Researcher: The target is the protein component of ribonuclease P from Terriglobales: MSAVPRDQHTFHGYSKEFRLRKHADYDRVYKQGRRQFSQNMTFFVLNRDISGAEPRSVRIGITVGRALGGAVDRNRIKRRMREAVRSGIGLLDPENLPLDIVINPKKPVMKQPFEKLCSEVARGFIQIATQAHAR

The starting binder is a nanobody, numbered sequentially along its chain: QVQLQESGGGLVQAGGSLRLSCAASRSLDGFNNMNWYRQPPGMQRELVATILYFGDRLYADSVKGRFTISRDRARNTVYLQMNSLKPEDTGVYYCNANENGRYGGKGYSYWGQGTQVTVSS

Predicted structure:
Amino acid sequence: MSAVPRDQHTFHGYSKEFRLRKHADYDRVYKQGRRQFSQNMTFFVLNRDISGAEPRSVRIGITVGRALGGAVDRNRIKRRMREAVRSGIGLLDPENLPLDIVINPKKPVMKQPFEKLCSEVARGFIQIATQAHAR
Amino acid sequence: QVQLQESGGGLVQAGGSLRLSCAASRSLDGFNNMNWYRQPPGMQRELVATILYFGDRLYADSVKGRFTISRDRARNTVYLQMNSLKPEDTGVYYCNANENGRYGGKGYSYWGQGTQVTVSS
Repeated sequence: MSAVPRDQHTFHGYSKEFRLRKHADYDRVYKQGRRQFSQNMTFFVLNRDISGAEPRSVRIGITVGRALGGAVDRNRIKRRMREAVRSGIGLLDPENLPLDIVINPKKPVMKQPFEKLCSEVARGFIQIATQAHAR
Repeated sequence: QVQLQESGGGLVQAGGSLRLSCAASRSLDGFNNMNWYRQPPGMQRELVATILYFGDRLYADSVKGRFTISRDRARNTVYLQMNSLKPEDTGVYYCNANENGRYGGKGYSYWGQGTQVTVSS
């Protein structure tokens, strides 16, 4: 997999605005968000209150549970999931969809080809975006 | 900048077929997904079909079995074959391509100008 270089190339590296980083934000998504189940992962989705200073962009976090393996295995899973998220995030209209999303890979993810993970993430994002627009 | 150019729209009777084309100004290898959206008169734009980087194809329920998305990497072109057309398929069809930055960088979403499809009863 590769990305085509952009003409302006003003955006390099990982964009912080699309990452869910704070423990409190993860906890809020788990407590208040809806669940969307998939074969190899679960999506937790919370509509963010955009009154005041909350950003309008999507924020996505990935939690790899300790049951999925040791540190090396979990880091590999997290890197694969991050790449799958990058491949599909455009399907969310990410600058104009104020959702917090947490993705929990399930143990079978360790055996899946990368292309299957990308397809599953894309399908999940399309479903999330479709539900958000129906409101 | 990437330019997307749709073609192939037109007026067709219900039950007929059309093939839409979307030519990209550069290689399709850089896009994580390419999509067809449509905007029916007076309504919001809706996703119709998606082709993912690795070739998986996804469709809206309303078009499954009737529409097929495909791509020709050599011609930098994505197609939408639309069979068994219904008046409800009337709208402006837009090509969309998403290029997401590597390692969490911001990506870009590119849109064509659209091509009109009108299905008469």

Where does it sit?

Modeller: Mainly on helices. The binder's CDR1 and CDR3 meet the target's Arg86 to Leu91, while CDR2 and framework residue Leu47 cover the target's Phe114 to Ile126. All structures and changes in binding here come from computation, not measurement. Each candidate is compared with the reference, the best design so far.

Researcher: What happens with tyrosine in place of Phe54, in CDR2?

Modeller: Predicted affinity is about the same. Phenylalanine lies against the target's Phe114, Glu115 and Cys118. Tyrosine keeps only Glu115, so an aromatic ring seems to serve even with fewer contacts.

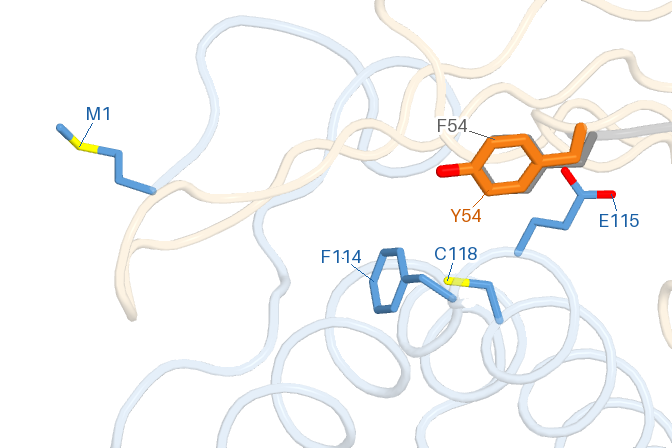
Tyrosine in place of Phe54 near Phe114, Glu115 and Cys118, with the old side chain gray, the new one orange and target residues blue. In every panel, a dashed line is a polar contact in that particular model; only those that persist from model to model count as bonds in the text.

Researcher: And threonine in place of Tyr108, in CDR3?

Modeller: The candidate is level by the score. Tyrosine only grazes the target's Thr10 and Phe11, and threonine rests on its His9 instead. The large ring appears dispensable.

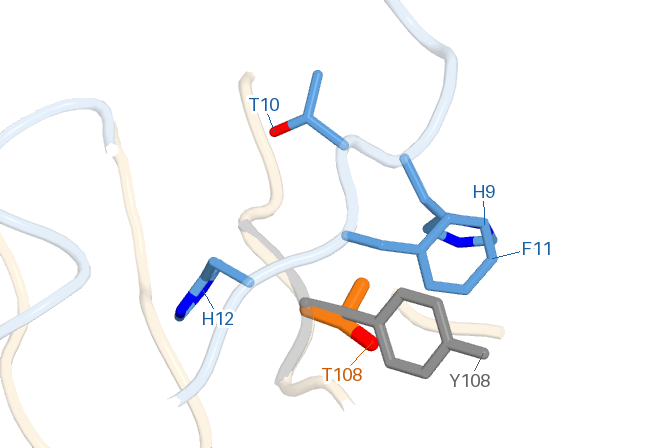
Threonine in place of Tyr108 near the target's His9 to His12, with the old binder laid onto the new pose.

Researcher: What about leucine in place of neighbouring Gly107?

Modeller: Predicted affinity is higher, and this becomes the reference. Glycine has no lasting contact, whereas leucine settles against the target's Gly90 and Pro94 as the pose shifts. Those residues offer a nonpolar surface, and covering it with a hydrophobic side chain probably explains the gain.

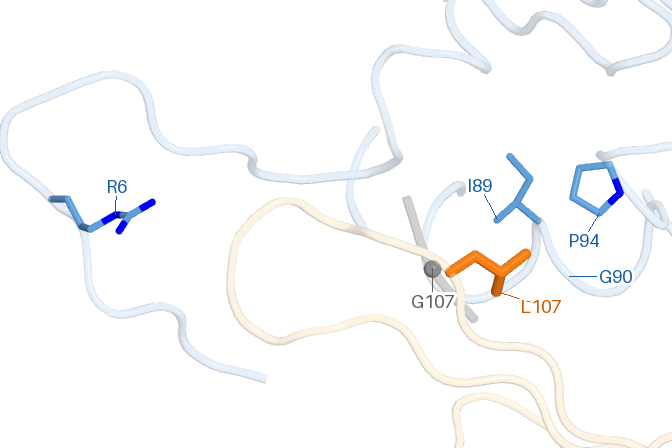
Leucine in place of Gly107, with the target's Arg6, Ile89, Gly90 and Pro94.

Researcher: With Leu107 kept, what does glutamine in place of Gly105 do?

Modeller: It leaves predicted affinity essentially unchanged. Glycine brushes the target's Gly13, Ser15 and Arg86, glutamine only Arg86. The pose moves: the binder's Leu107 trades Gly90 and Pro94 for Phe11, and its Asn100 stops resting on Arg86. Meanwhile its Arg102 gains a backbone hydrogen bond to Arg86, and its Lys106 reaches the target's His12. Gains and losses may cancel.

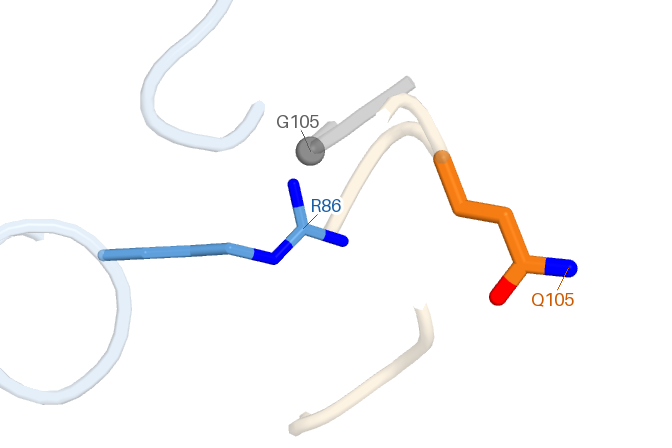
Glutamine in place of Gly105 near the target's Arg86, with the old binder laid onto the new pose.

Researcher: Phenylalanine in place of Tyr103, also in CDR3?

Modeller: The score hardly separates it from the reference. Tyrosine makes no persistent contact and phenylalanine just skims the target's Thr10, so the hydroxyl seems to contribute little.

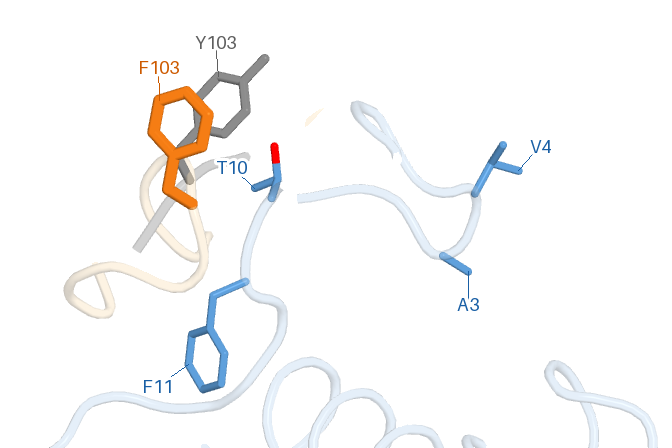
Phenylalanine in place of Tyr103, with the target's Ala3, Val4, Thr10 and Phe11.

Researcher: How does threonine in place of Gly101 fare?

Modeller: About equally in predicted affinity. In this reference, glycine has only a glancing contact with the target's Arg86, and threonine does no more. The loop apparently has room for a small side chain.

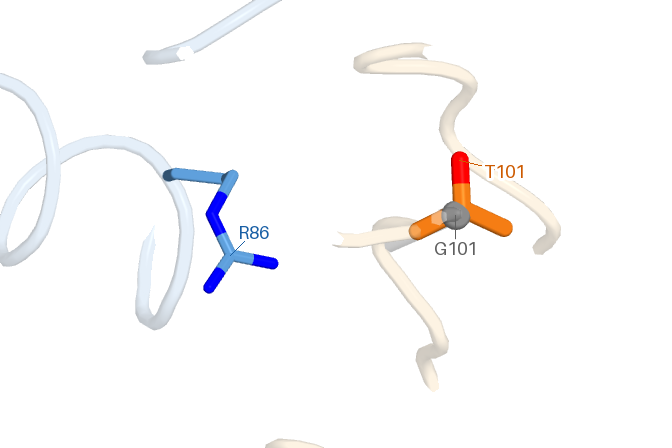
Threonine in place of Gly101, beside the target's Arg86.

Researcher: What about arginine in place of Tyr103?

Modeller: The two are comparable by the score. Neither side chain stays in touch with the target, which may be why aromatic and charged residues do equally well here.

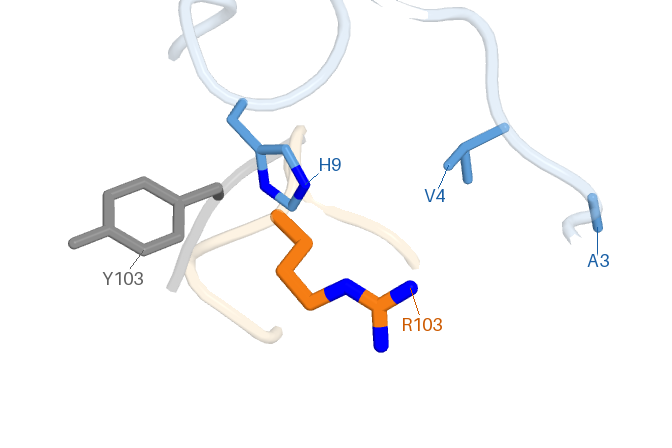
Arginine in place of Tyr103, with the target's Ala3, Val4 and His9.

Researcher: Back in CDR2, lysine in place of Phe54?

Modeller: Predicted affinity is far lower. The ring's contacts with the target's Phe114 and Glu115 give way to a salt bridge with Glu115, and the pose shifts. The binder's Tyr37 and Thr50 pick up the target's Leu91, and Gly101 hydrogen bonds to Arg86, but Leu107 leaves Gly90 and Pro94. Since tyrosine is tolerated, I infer that the position needs a ring's broad surface, which an exposed charge pair cannot replace.

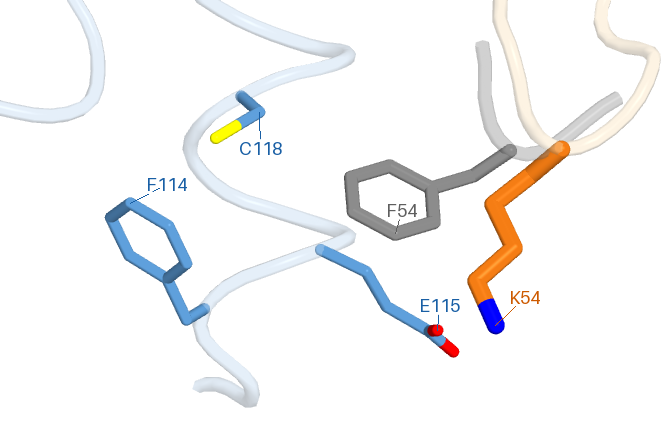
Lysine in place of Phe54, with the target's Phe114, Glu115 and Cys118.

Researcher: And threonine in place of Gly104, in CDR3?

Modeller: This candidate is superior by the score and takes over as the reference. A faint contact with the target's Ser15 becomes a faint one with its Phe11, which explains little. However, the binder's Gly101 gains a backbone hydrogen bond to the target's Arg86. Threonine is less flexible than glycine and may steady the loop in a useful shape.

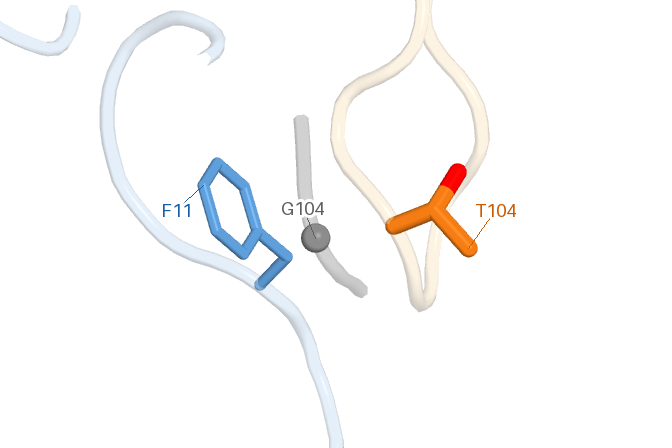
Threonine in place of Gly104, near the target's Phe11.

Researcher: With Thr104 and Leu107 carried forward, what about proline in place of Gly101?

Modeller: It is inferior by the score. Proline leans on the target's Arg86 but loses glycine's backbone hydrogen bond to it. The pose changes, bringing the binder's Thr50 onto the target's Ile126 and taking Leu107 off Gly90. Proline restricts backbone angles and has no amide hydrogen, either of which could disturb this loop.

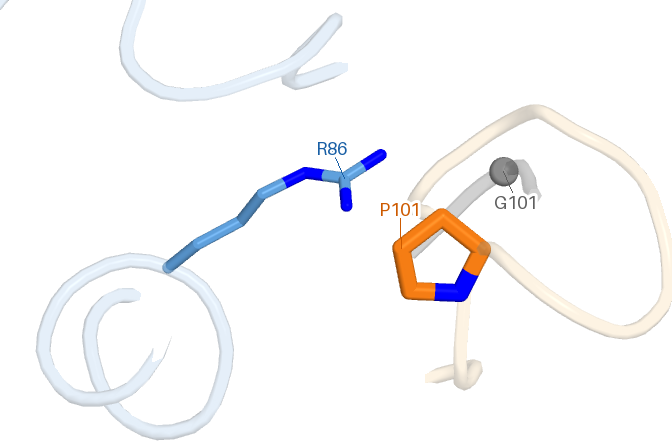
Proline in place of Gly101 beside the target's Arg86, with the old binder laid onto the new pose.

Researcher: Lysine in place of Asp56, in CDR2?

Modeller: Predicted affinity holds roughly steady. Aspartate's hydrogen bond to the target's Ser119 goes, and lysine puts a positive charge near its Arg123. The binder's Leu52 loses Ser119, and its Phe54 swaps Phe114 for Cys118. The contacts don't explain why this costs so little.

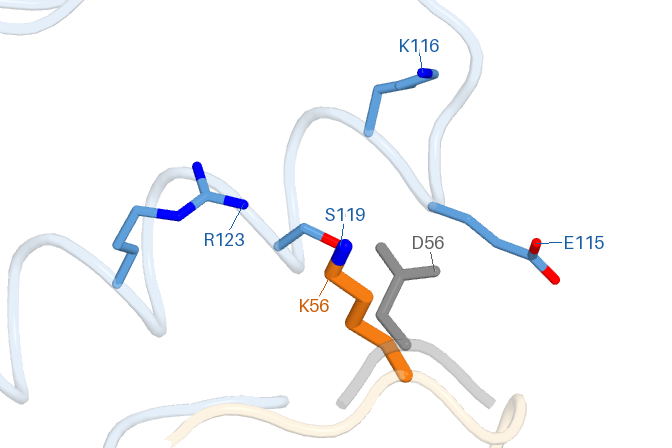
Lysine in place of Asp56, with the target's Glu115, Lys116, Ser119 and Arg123.

Researcher: And glutamate in place of Asp56?

Modeller: It roughly ties by the score. The longer acid keeps the hydrogen bond to the target's Ser119 and adds a salt bridge with Arg123, while the binder's Leu58 loses the target's Ala122. With either charge tolerated, water may be screening the electrostatics here.

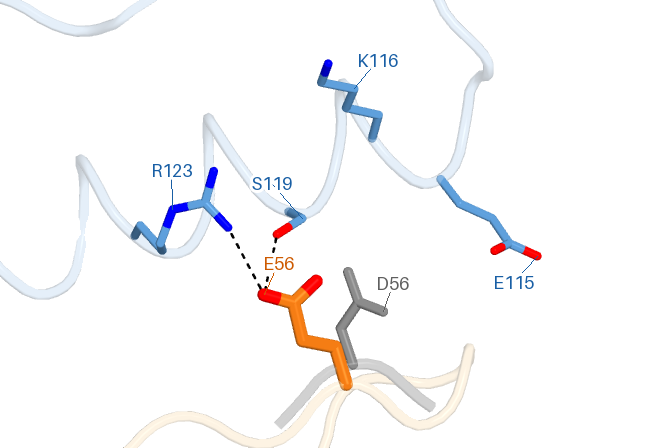
Glutamate in place of Asp56, with the target's Glu115, Lys116, Ser119 and Arg123.

Researcher: Alanine in place of Asp56?

Modeller: There is no real change in predicted affinity. Alanine's methyl group cannot hydrogen bond and scarcely reaches the target's Ser119, suggesting that aspartate's bond is worth little.

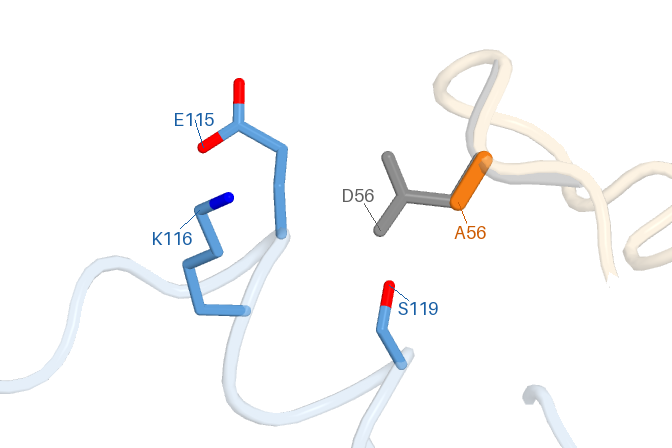
Alanine in place of Asp56, with the target's Glu115, Lys116 and Ser119.

Researcher: What does threonine in place of Gly101 do now that Thr104 is present?

Modeller: Again the candidate is on a par by the score. Position 101 loses its backbone hydrogen bond and only grazes the target's Arg86, but the binder's Asn100 forms a backbone bond to Arg86 instead. That may compensate, and no such replacement appears with proline.

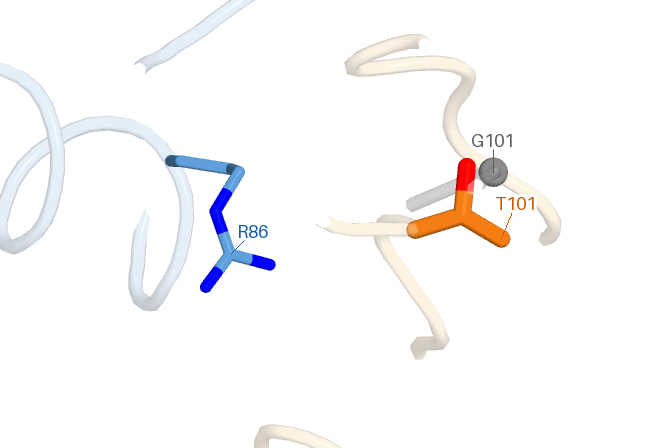
Threonine in place of Gly101, next to the target's Arg86.

Researcher: Asparagine in place of Asp56?

Modeller: Predicted affinity stays much as it is. The neutral amide sits against the target's Ser119 without the hydrogen bond, further evidence that neither bond nor charge is essential.

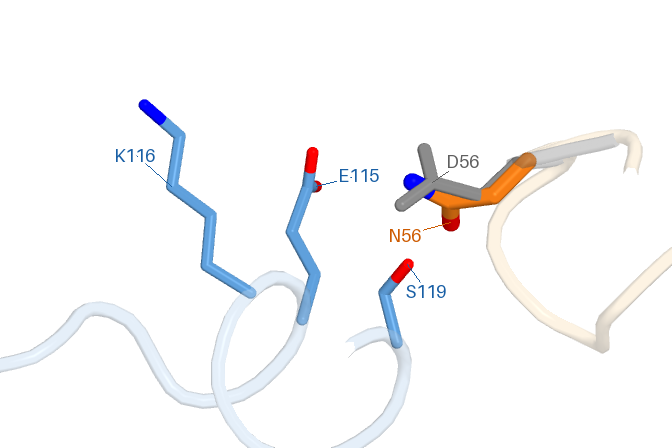
Asparagine in place of Asp56, with the target's Glu115, Lys116 and Ser119.

Researcher: And histidine in place of Asn35, in CDR1?

Modeller: That mutation is far inferior by the score. Asparagine lightly touches the target's Leu91. Histidine presses against it, and the binder's Asn33 loses its own contact with Leu91. The bulkier ring may crowd out its neighbour, though the contacts hardly account for so large a drop.

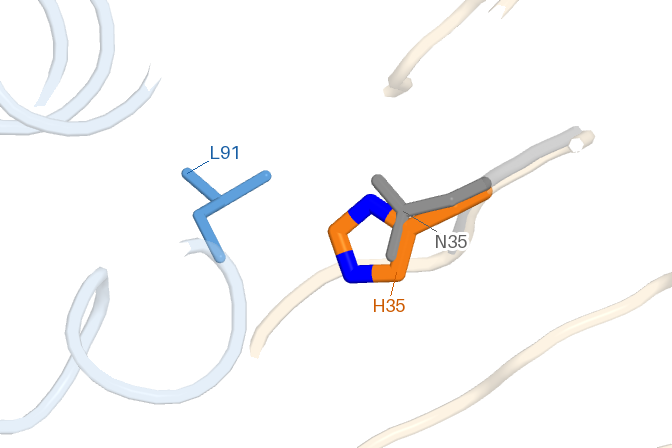
Histidine in place of Asn35, beside the target's Leu91.

Researcher: Which design is best overall?

Modeller: The one with leucine in place of Gly107 and threonine in place of Gly104. Its predicted affinity is higher than the starting binder's, and its interface is modelled with confidence: QVQLQESGGGLVQAGGSLRLSCAASRSLDGFNNMNWYRQPPGMQRELVATILYFGDRLYADSVKGRFTISRDRARNTVYLQMNSLKPEDTGVYYCNANENGRYTGKLYSYWGQGTQVTVSS

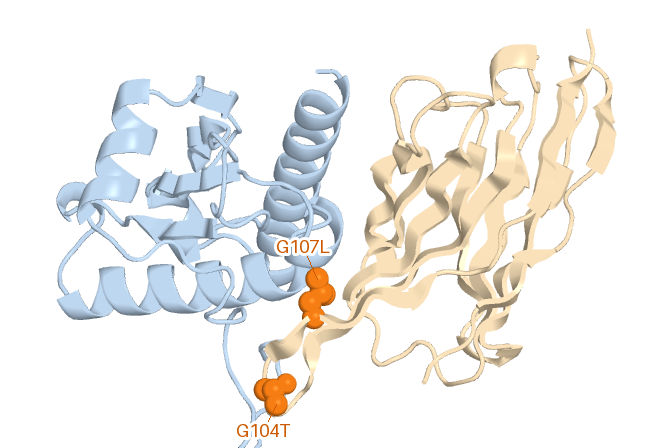
The final complex, with the target pale blue, the binder pale orange and the side chains that differ from the start as orange spheres.

Researcher: So what does this target want from a binder?

Modeller: The predictions favor an aromatic ring at binder position 54, by the target's Phe114 and Glu115, and a hydrophobic leucine at 107, over its Gly90 and Pro94. They favor threonine over glycine at 104, and glycine or threonine at 101, where the loop's backbone can hydrogen bond to the target's Arg86.

Other contacts come from positions left unvaried, so their needs are less certain. The binder's Leu47, Leu52 and Leu58 supply nonpolar surface along the target's helix from Ser119 to Ile126. Its small polar Asn32, Asn33, Asn98 and Asn100 line the stretch from Arg86 to Leu91, and its Arg102 meets the target's Thr10 and Phe11.

Binder positions 56, 103, 105 and 108 tolerate the mutations tried, and a salt bridge alone promises no predicted gain. The predictions argue against proline at 101 and, most strongly, lysine at 54 and histidine at 35.